# Mutations in a minibinder against a polymerase beta nucleotidyltransferase domain

The target was a polymerase beta nucleotidyltransferase domain-containing protein from Bacillota.

Target sequence: MSLEISHFDKEIIKNLLLQRVSPYLIIVFGSYAKGNAGVYSDVDIAFLSDEEHGDYFVFMTAQELAGLLGREVDLVDLKKASTVFQAQVVGKGTVVHSTDEKKRMLFCLTVLKKYAKLNEERRCILEKLAERGSIYG

Starting binder sequence: NPTTTIVIRFIDPSGIDIELRIIRDGDRISVRVSLTDDGDDDTVDIDFIVEDLFLLEMVLRIVLRQ

A model of the two together, with the target as the first chain:
Amino acid sequence: MSLEISHFDKEIIKNLLLQRVSPYLIIVFGSYAKGNAGVYSDVDIAFLSDEEHGDYFVFMTAQELAGLLGREVDLVDLKKASTVFQAQVVGKGTVVHSTDEKKRMLFCLTVLKKYAKLNEERRCILEKLAERGSIYG
Amino acid sequence: NPTTTIVIRFIDPSGIDIELRIIRDGDRISVRVSLTDDGDDDTVDIDFIVEDLFLLEMVLRIVLRQ
Repeated sequence: MSLEISHFDKEIIKNLLLQRVSPYLIIVFGSYAKGNAGVYSDVDIAFLSDEEHGDYFVFMTAQELAGLLGREVDLVDLKKASTVFQAQVVGKGTVVHSTDEKKRMLFCLTVLKKYAKLNEERRCILEKLAERGSIYG
Repeated sequence: NPTTTIVIRFIDPSGIDIELRIIRDGDRISVRVSLTDDGDDDTVDIDFIVEDLFLLEMVLRIVLRQ
């Protein structure tokens, strides 16, 4: 039986992240978002903030969350992630907290637009490689 | 040959006026999302080609989610 993140755990995540990274968006992704979570599954969390945070600070925040939740936590500053990773998170993840819905939709749709463009460019490259393989093969 | 357009328009609980246009032209699907903030005349448009139904599903989850 798959587990969802409890209301209590969502409040822990929201309250700590609000204090540490001032996020306008918090998304849970991975096994908890897909409904595949087991009792000891890691908690995968992404956030967006207008403030800059160093990677070590984000890592230490994840460790603090892990202590409070009793589970391993993977905490991602989504602005710094690749477009492909961003698209999977915004397209499949579960929003836990949002303070500005227009800002959320604009970011998420912009990511999907970039993702769509990357797929078009990748297809073009793969088609050119297939042509060269046909010529040389 | 015929172009088909589906238009969904609603105001979300936070007061944002949302218009989602799904445009099918032959085998090509594209989307246009227009966001108008409550009490603001400015509209932001985002449009792009949707290469498969999976990407369309992601758009729908973003726009229709609370």

All structures, and the direction of every change in binding, were predicted by computation and were not checked by experiment.

Step 1. The starting binder served as the first template and received V33E/I46L/R65M. The modelled interface deteriorated sharply, and no reliable pose was found. Binder V33 and I46 had both rested against target L109, so a charge at position 33 may have been poorly suited to this nonpolar surface, although the mutations were not tested separately.

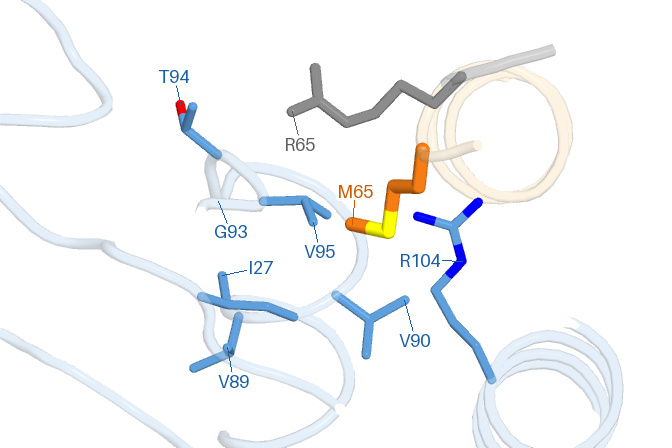
R65M near target G93, T94, V95 and R104, with the old side chain in gray, the new one in orange and target residues in blue. Only one of the repeated predictions is pictured each time, with dashes for its possible hydrogen bonds; the text counts only contacts that most of the models share.

Step 2. With I18W/I46F/L55I, the modelled interface improved, and this variant became the template. On the binder's fourth strand, I46 had contacted target L106 and L109, whereas F46 lay further along that helix, against L112, K113 and A116. Binder W18 added target K102 to its contact with M105, while I55 kept target Y115 and A116 but lost L112. The larger aromatic side chains plausibly covered the helix better, but no single mutation could be credited.

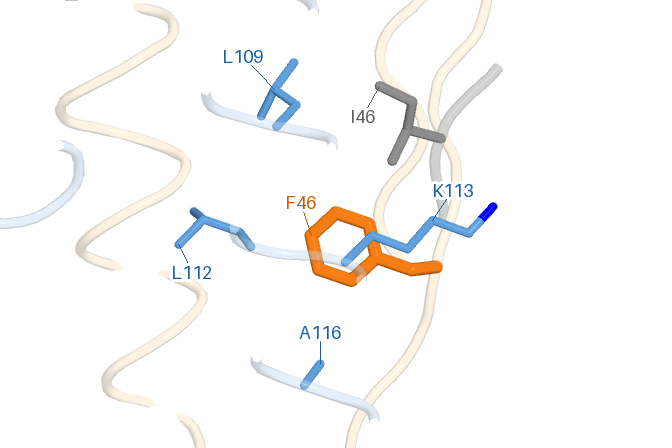
I46F with target L109, L112, K113 and A116, the old binder superimposed on the new pose.

Step 3. Introducing L35Q/D47F/E51W made the modelled interface deteriorate markedly. In a binder loop, W51 gained contacts with target A116, E120 and R123. However, Q35 only grazed target K102, where leucine had packed, and binder R28 lost its salt bridge to target E120. Such losses may have outweighed the added aromatic surface.

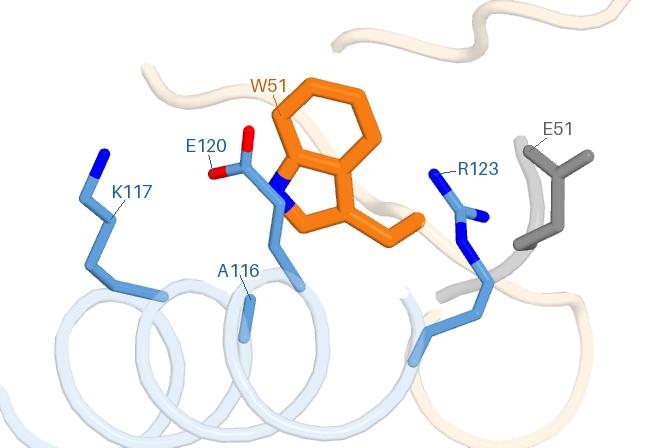
E51W with target A116, K117, E120 and R123, the old binder superimposed on the new pose.

Step 4. I49V/E51L/D52E caused a large deterioration of the modelled interface. Binder E52 preserved the salt bridge to target R123, but V49 and L51 made no lasting contact. Elsewhere, binder R28 separated from target E120 and binder F46 from target A116, suggesting that changes around this loop disturbed the seating of the sheet.

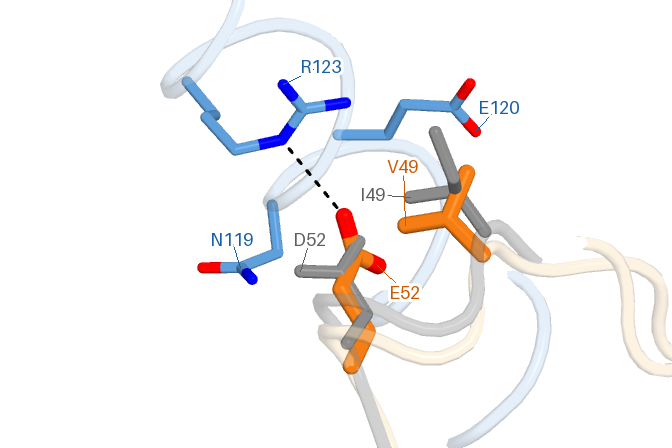
D52E and I49V with target N119, E120 and R123, the old binder superimposed on the new pose.

Step 5. After D45R/F46I/F54I, the modelled interface deteriorated severely. Binder position 45 lost its backbone hydrogen bond to target K113, and position 54 no longer reached target Y115. I46 kept target K113 but exchanged L112 and A116 for L106 and L109. Isoleucine probably lacked the reach of the two phenyl rings it replaced.

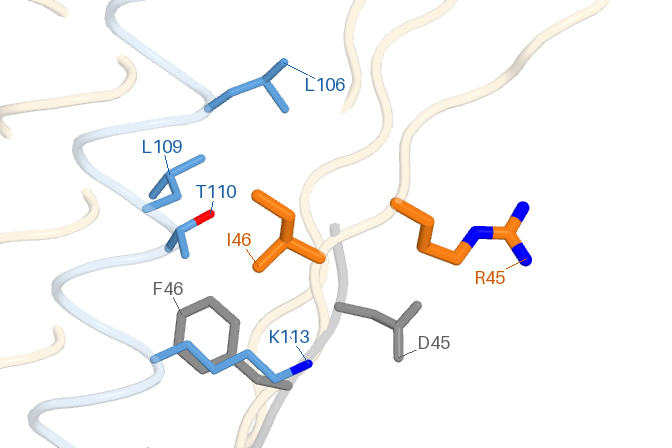
F46I and D45R with target L106, L109, T110 and K113, the old binder superimposed on the new pose.

Step 6. L35A/V44Y/R65K left the modelled interface essentially unchanged, and the step 2 template was kept. Binder Y44 added target L106 and T110 to the valine's contacts with L109 and K113. Meanwhile, A35 largely withdrew from target K102, and binder D45 lost its backbone hydrogen bond to target K113. Gains and losses may have cancelled.

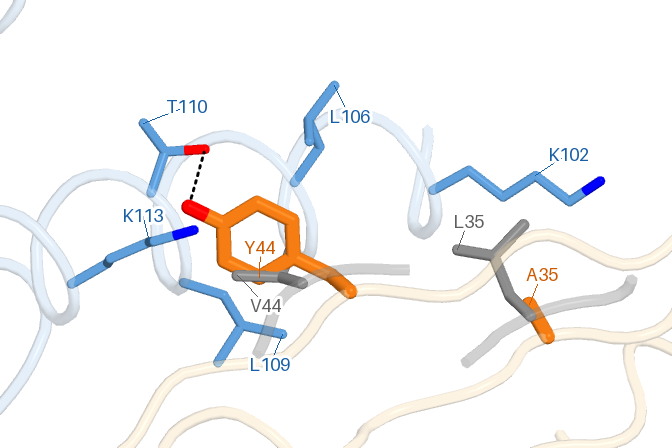
V44Y and L35A beside target K102, L106, L109, T110 and K113.

Step 7. The binder's C-terminal end received I62L/V63I/Q66L, and the modelled interface deteriorated strongly. L62 kept target C108 and L109 and gained M105, but lost V90, L112 and the backbone hydrogen bond to R104. I63 stayed on target M105, and L66 added little. Side-chain branching at helix position 62 may therefore have mattered as well as hydrophobicity.

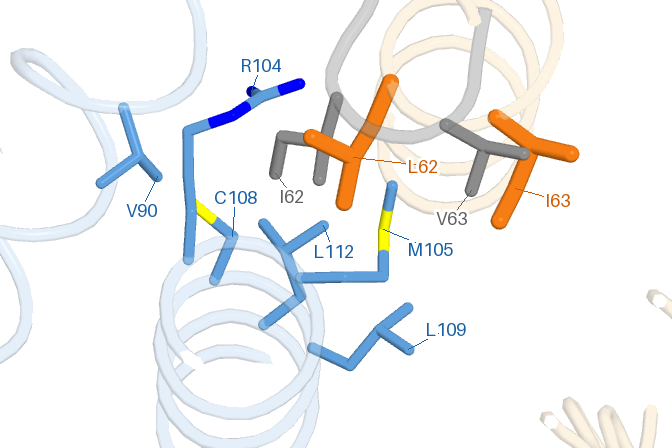
I62L and V63I beside target V90, R104, M105, C108, L109 and L112.

Step 8. With R28K/V44H/F46Y, the modelled interface deteriorated greatly, and the binder could not be placed with confidence. In the template, R28 had paired with target E120, while V44 and F46 covered the target helix from L109 to A116. Histidine and tyrosine may have brought polar groups into a patch where they were costly to bury.

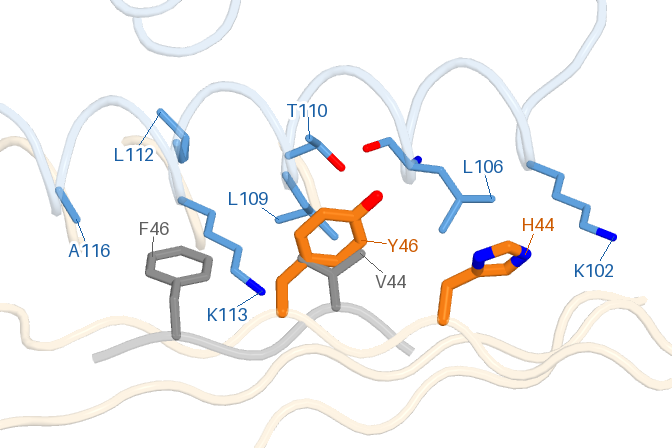
F46Y and V44H with target L109, L112, K113 and A116, the variant superimposed on the template's pose.

Step 9. V44F/F46I/D52L produced a steep deterioration of the modelled interface, leaving no dependable pose. The mutations removed both the ring that had lain on target L112, K113 and A116 and the carboxylate that had paired with target R123. A new ring at binder position 44 apparently did not compensate.

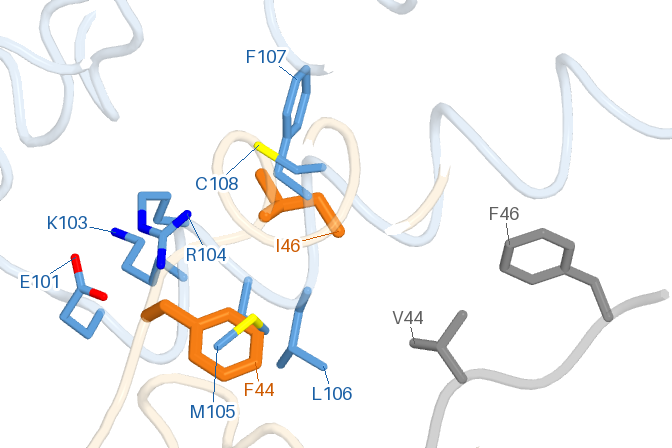
F46I and V44F with target R104, M105, L106 and C108, the variant superimposed on the template's pose.

Step 10. When D45S/F46H/R61Q was applied, the modelled interface deteriorated sharply, and the binding geometry became uncertain. Binder D45 had hydrogen-bonded through its backbone to target K113, and binder R61 to the backbone of target G91. Histidine retained a ring at position 46, but its polarity may have suited target L112 and A116 poorly.

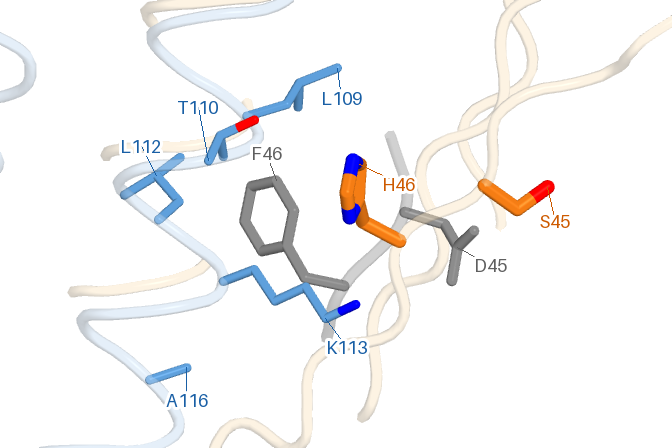
F46H and D45S beside target L109, T110, L112, K113 and A116.

Step 11. L35I/F46E/F54A led to a marked deterioration of the modelled interface. Binder E46 formed a hydrogen bond with target T110 and a salt bridge with K113, but left L112 and A116. A54 lost target Y115, while I35 remained on target K102. The new polar contacts seemed a poor exchange for aromatic packing.

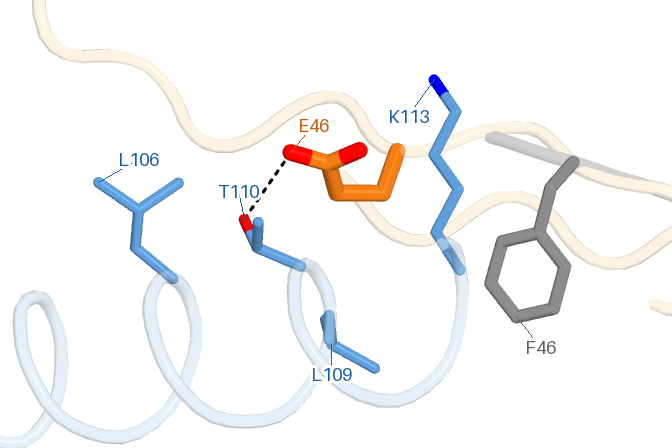
F46E with target L106, L109, T110 and K113, the old binder superimposed on the new pose.

Step 12. Under F48H/I55K/Q66F, the modelled interface deteriorated severely, and no trustworthy pose emerged. Of the three original binder residues, only I55 had made substantial contact, lying against target Y115 and A116. A lysine charge in that nonpolar site was a plausible cause, though it was not isolated.

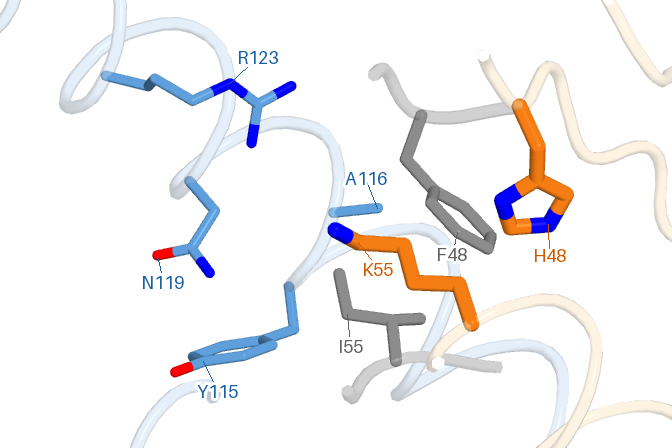
I55K and F48H beside target Y115, A116, N119 and R123.

Step 13. The combination F48A/E51Y/D52E made the modelled interface deteriorate greatly, with the binder's placement unresolved. Binder F48 and E51 had only brushed the target, and E52 had been able to pair with target R123 in step 4. The contacts therefore did not explain the result.

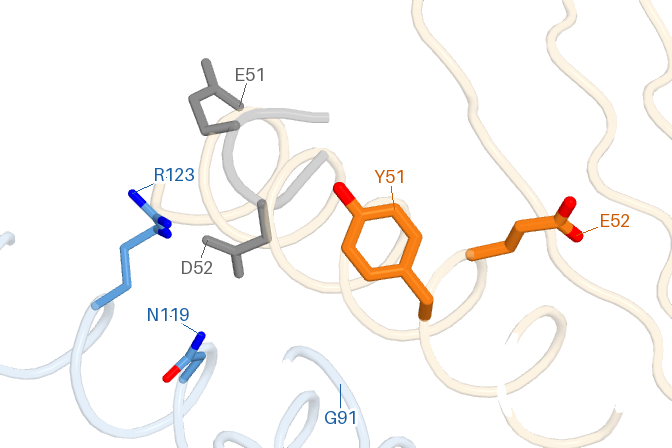
E51Y and D52E with target G91, N119 and R123, the variant superimposed on the template's pose.

Step 14. Following L35Y/D52H/V59Y, the modelled interface deteriorated strongly, and no credible complex was obtained. V59, on the binder helix, had fitted against target L109 and L112, where tyrosine may have been too bulky. D52H also removed an acidic partner of target R123.

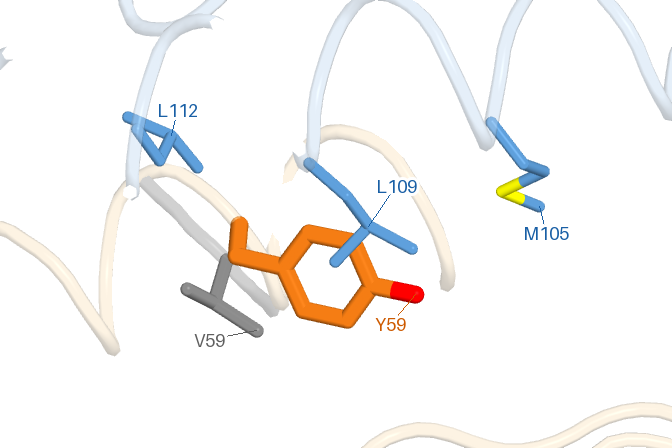
V59Y beside target M105, L109 and L112.

Step 15. With D37E/I49R/I62V, the modelled interface improved, and the variant replaced the step 2 template. Binder R49 lay along target R123, despite their like charges, and formed a salt bridge with E127. V62 traded target V90 and L112 for M105, as L62 had in step 7, but kept the backbone hydrogen bond to R104. E37 packed against target K102 in place of the earlier salt bridge, and binder D40 gained a backbone hydrogen bond to that lysine. Any of these changes could have contributed.

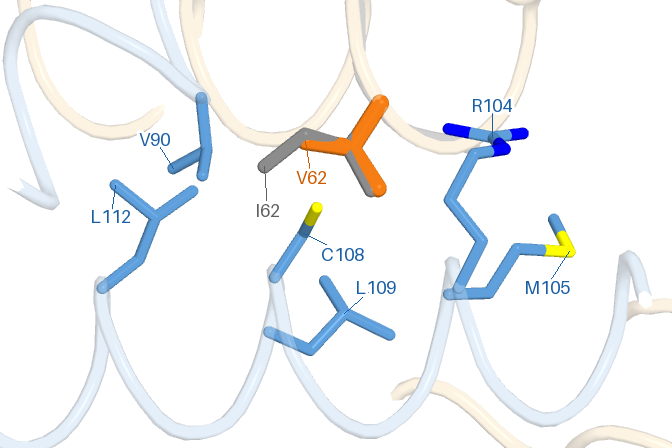
I62V beside target V90, R104, M105, C108, L109 and L112.

Step 16. On the new template, I55T/M58L/R65K caused a large deterioration of the modelled interface. T55 lost target Y115, L58 moved off target G91 and K92, and K65 lost the arginine's salt bridge to target E101. Binder R61 also released the backbone of target G91 and K92, suggesting a looser fit along the binder helix.

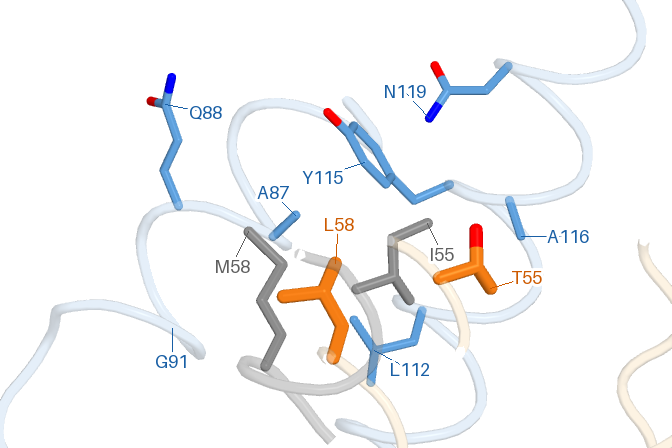
M58L and I55T beside target G91, L112, Y115 and A116.

Step 17. R28E/L35K/D52R was introduced, and the modelled interface deteriorated steeply. The charge reversals at binder positions 28 and 52 abolished the salt bridges to target E120 and R123, respectively. K35 gave up packing against target K102, M105 and L106 and placed a positive charge near K102. Mismatched charges were the likely explanation.

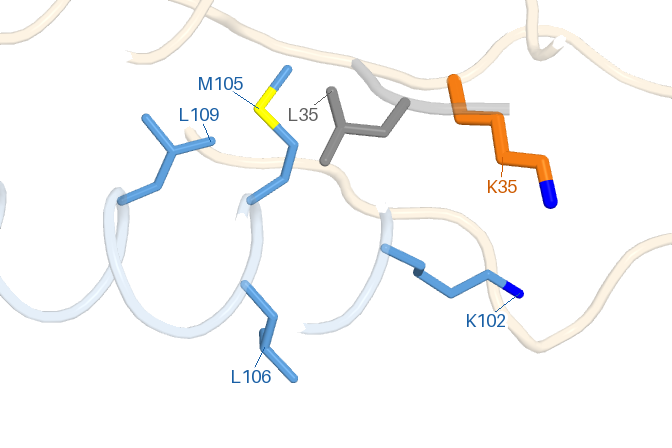
L35K beside target K102, M105, L106 and L109.

Step 18. After F46I/I55T/V62Y, the modelled interface deteriorated markedly. I46 lost target A116, T55 lost target Y115, and Y62 reached target L112 but gave up M105 and the hydrogen bond to R104. Binder M58 also left target G91 and K92, possibly because the bulky tyrosine displaced the helix.

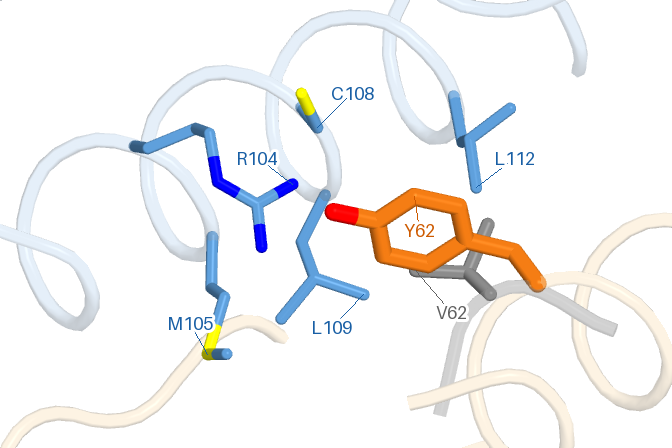
V62Y with target R104, M105, C108, L109 and L112, the old binder superimposed on the new pose.

Step 19. With L35M/D47Y/R49M, the modelled interface remained about the same, and the template was retained. Binder M35 kept target M105 and L106 and exchanged K102 for L109, while Y47 made only glancing contact. The salt bridges from binder R49 to target E127 and from binder R28 to target E120 both disappeared, suggesting that neither was indispensable.

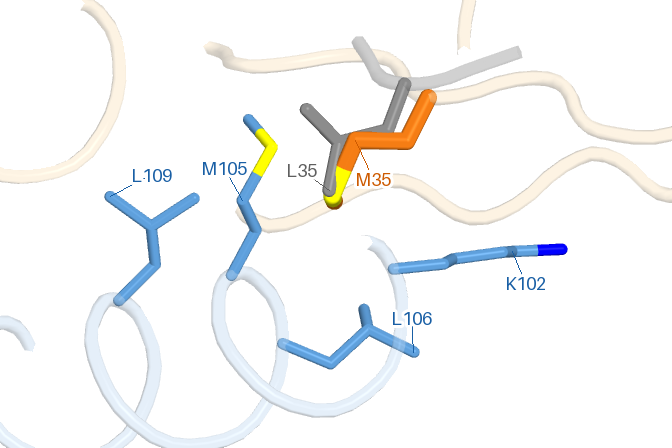
L35M beside target K102, M105, L106 and L109.

The best design overall came from step 15. It carried I18W/D37E/I46F/I49R/L55I/I62V, and its modelled interface was confidently placed and improved over that of the starting binder.

Final binder sequence: NPTTTIVIRFIDPSGIDWELRIIRDGDRISVRVSLTEDGDDDTVDFDFRVEDLFILEMVLRVVLRQ

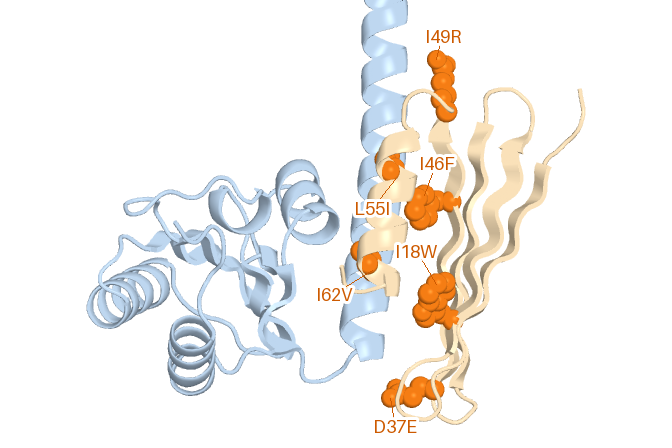
The whole final complex, with the target in pale blue, the binder in pale orange and side chains that differ from the start as orange spheres.

Because mutations were always made in groups, preferences at single positions remained inferences. The predictions favored a binder that covered the nonpolar surface formed by target M105, L109, L112, Y115 and A116. On the binder sheet, phenylalanine was preferred at position 46, and every variant that replaced it fared much worse. On the binder helix, the favored set was F54 and I55 against target Y115, a compact V59 against target L109, M58 and R61 at target G91 and K92, and a β-branched valine or isoleucine at position 62. Binder positions 35 and 44 appeared more tolerant, accepting alanine or methionine at 35 and tyrosine at 44.

Around this core, the predictions favored complementary charges: acidic binder residues at 40 and 42 for target K102 and at 52 for target R123, with arginines at 28 and 49 as apparently optional partners for target E120 and E127. They argued against polar or charged side chains at binder positions 33, 46 and 55, bulky rings at 59 and 62, and charge reversals opposite target E120 and R123.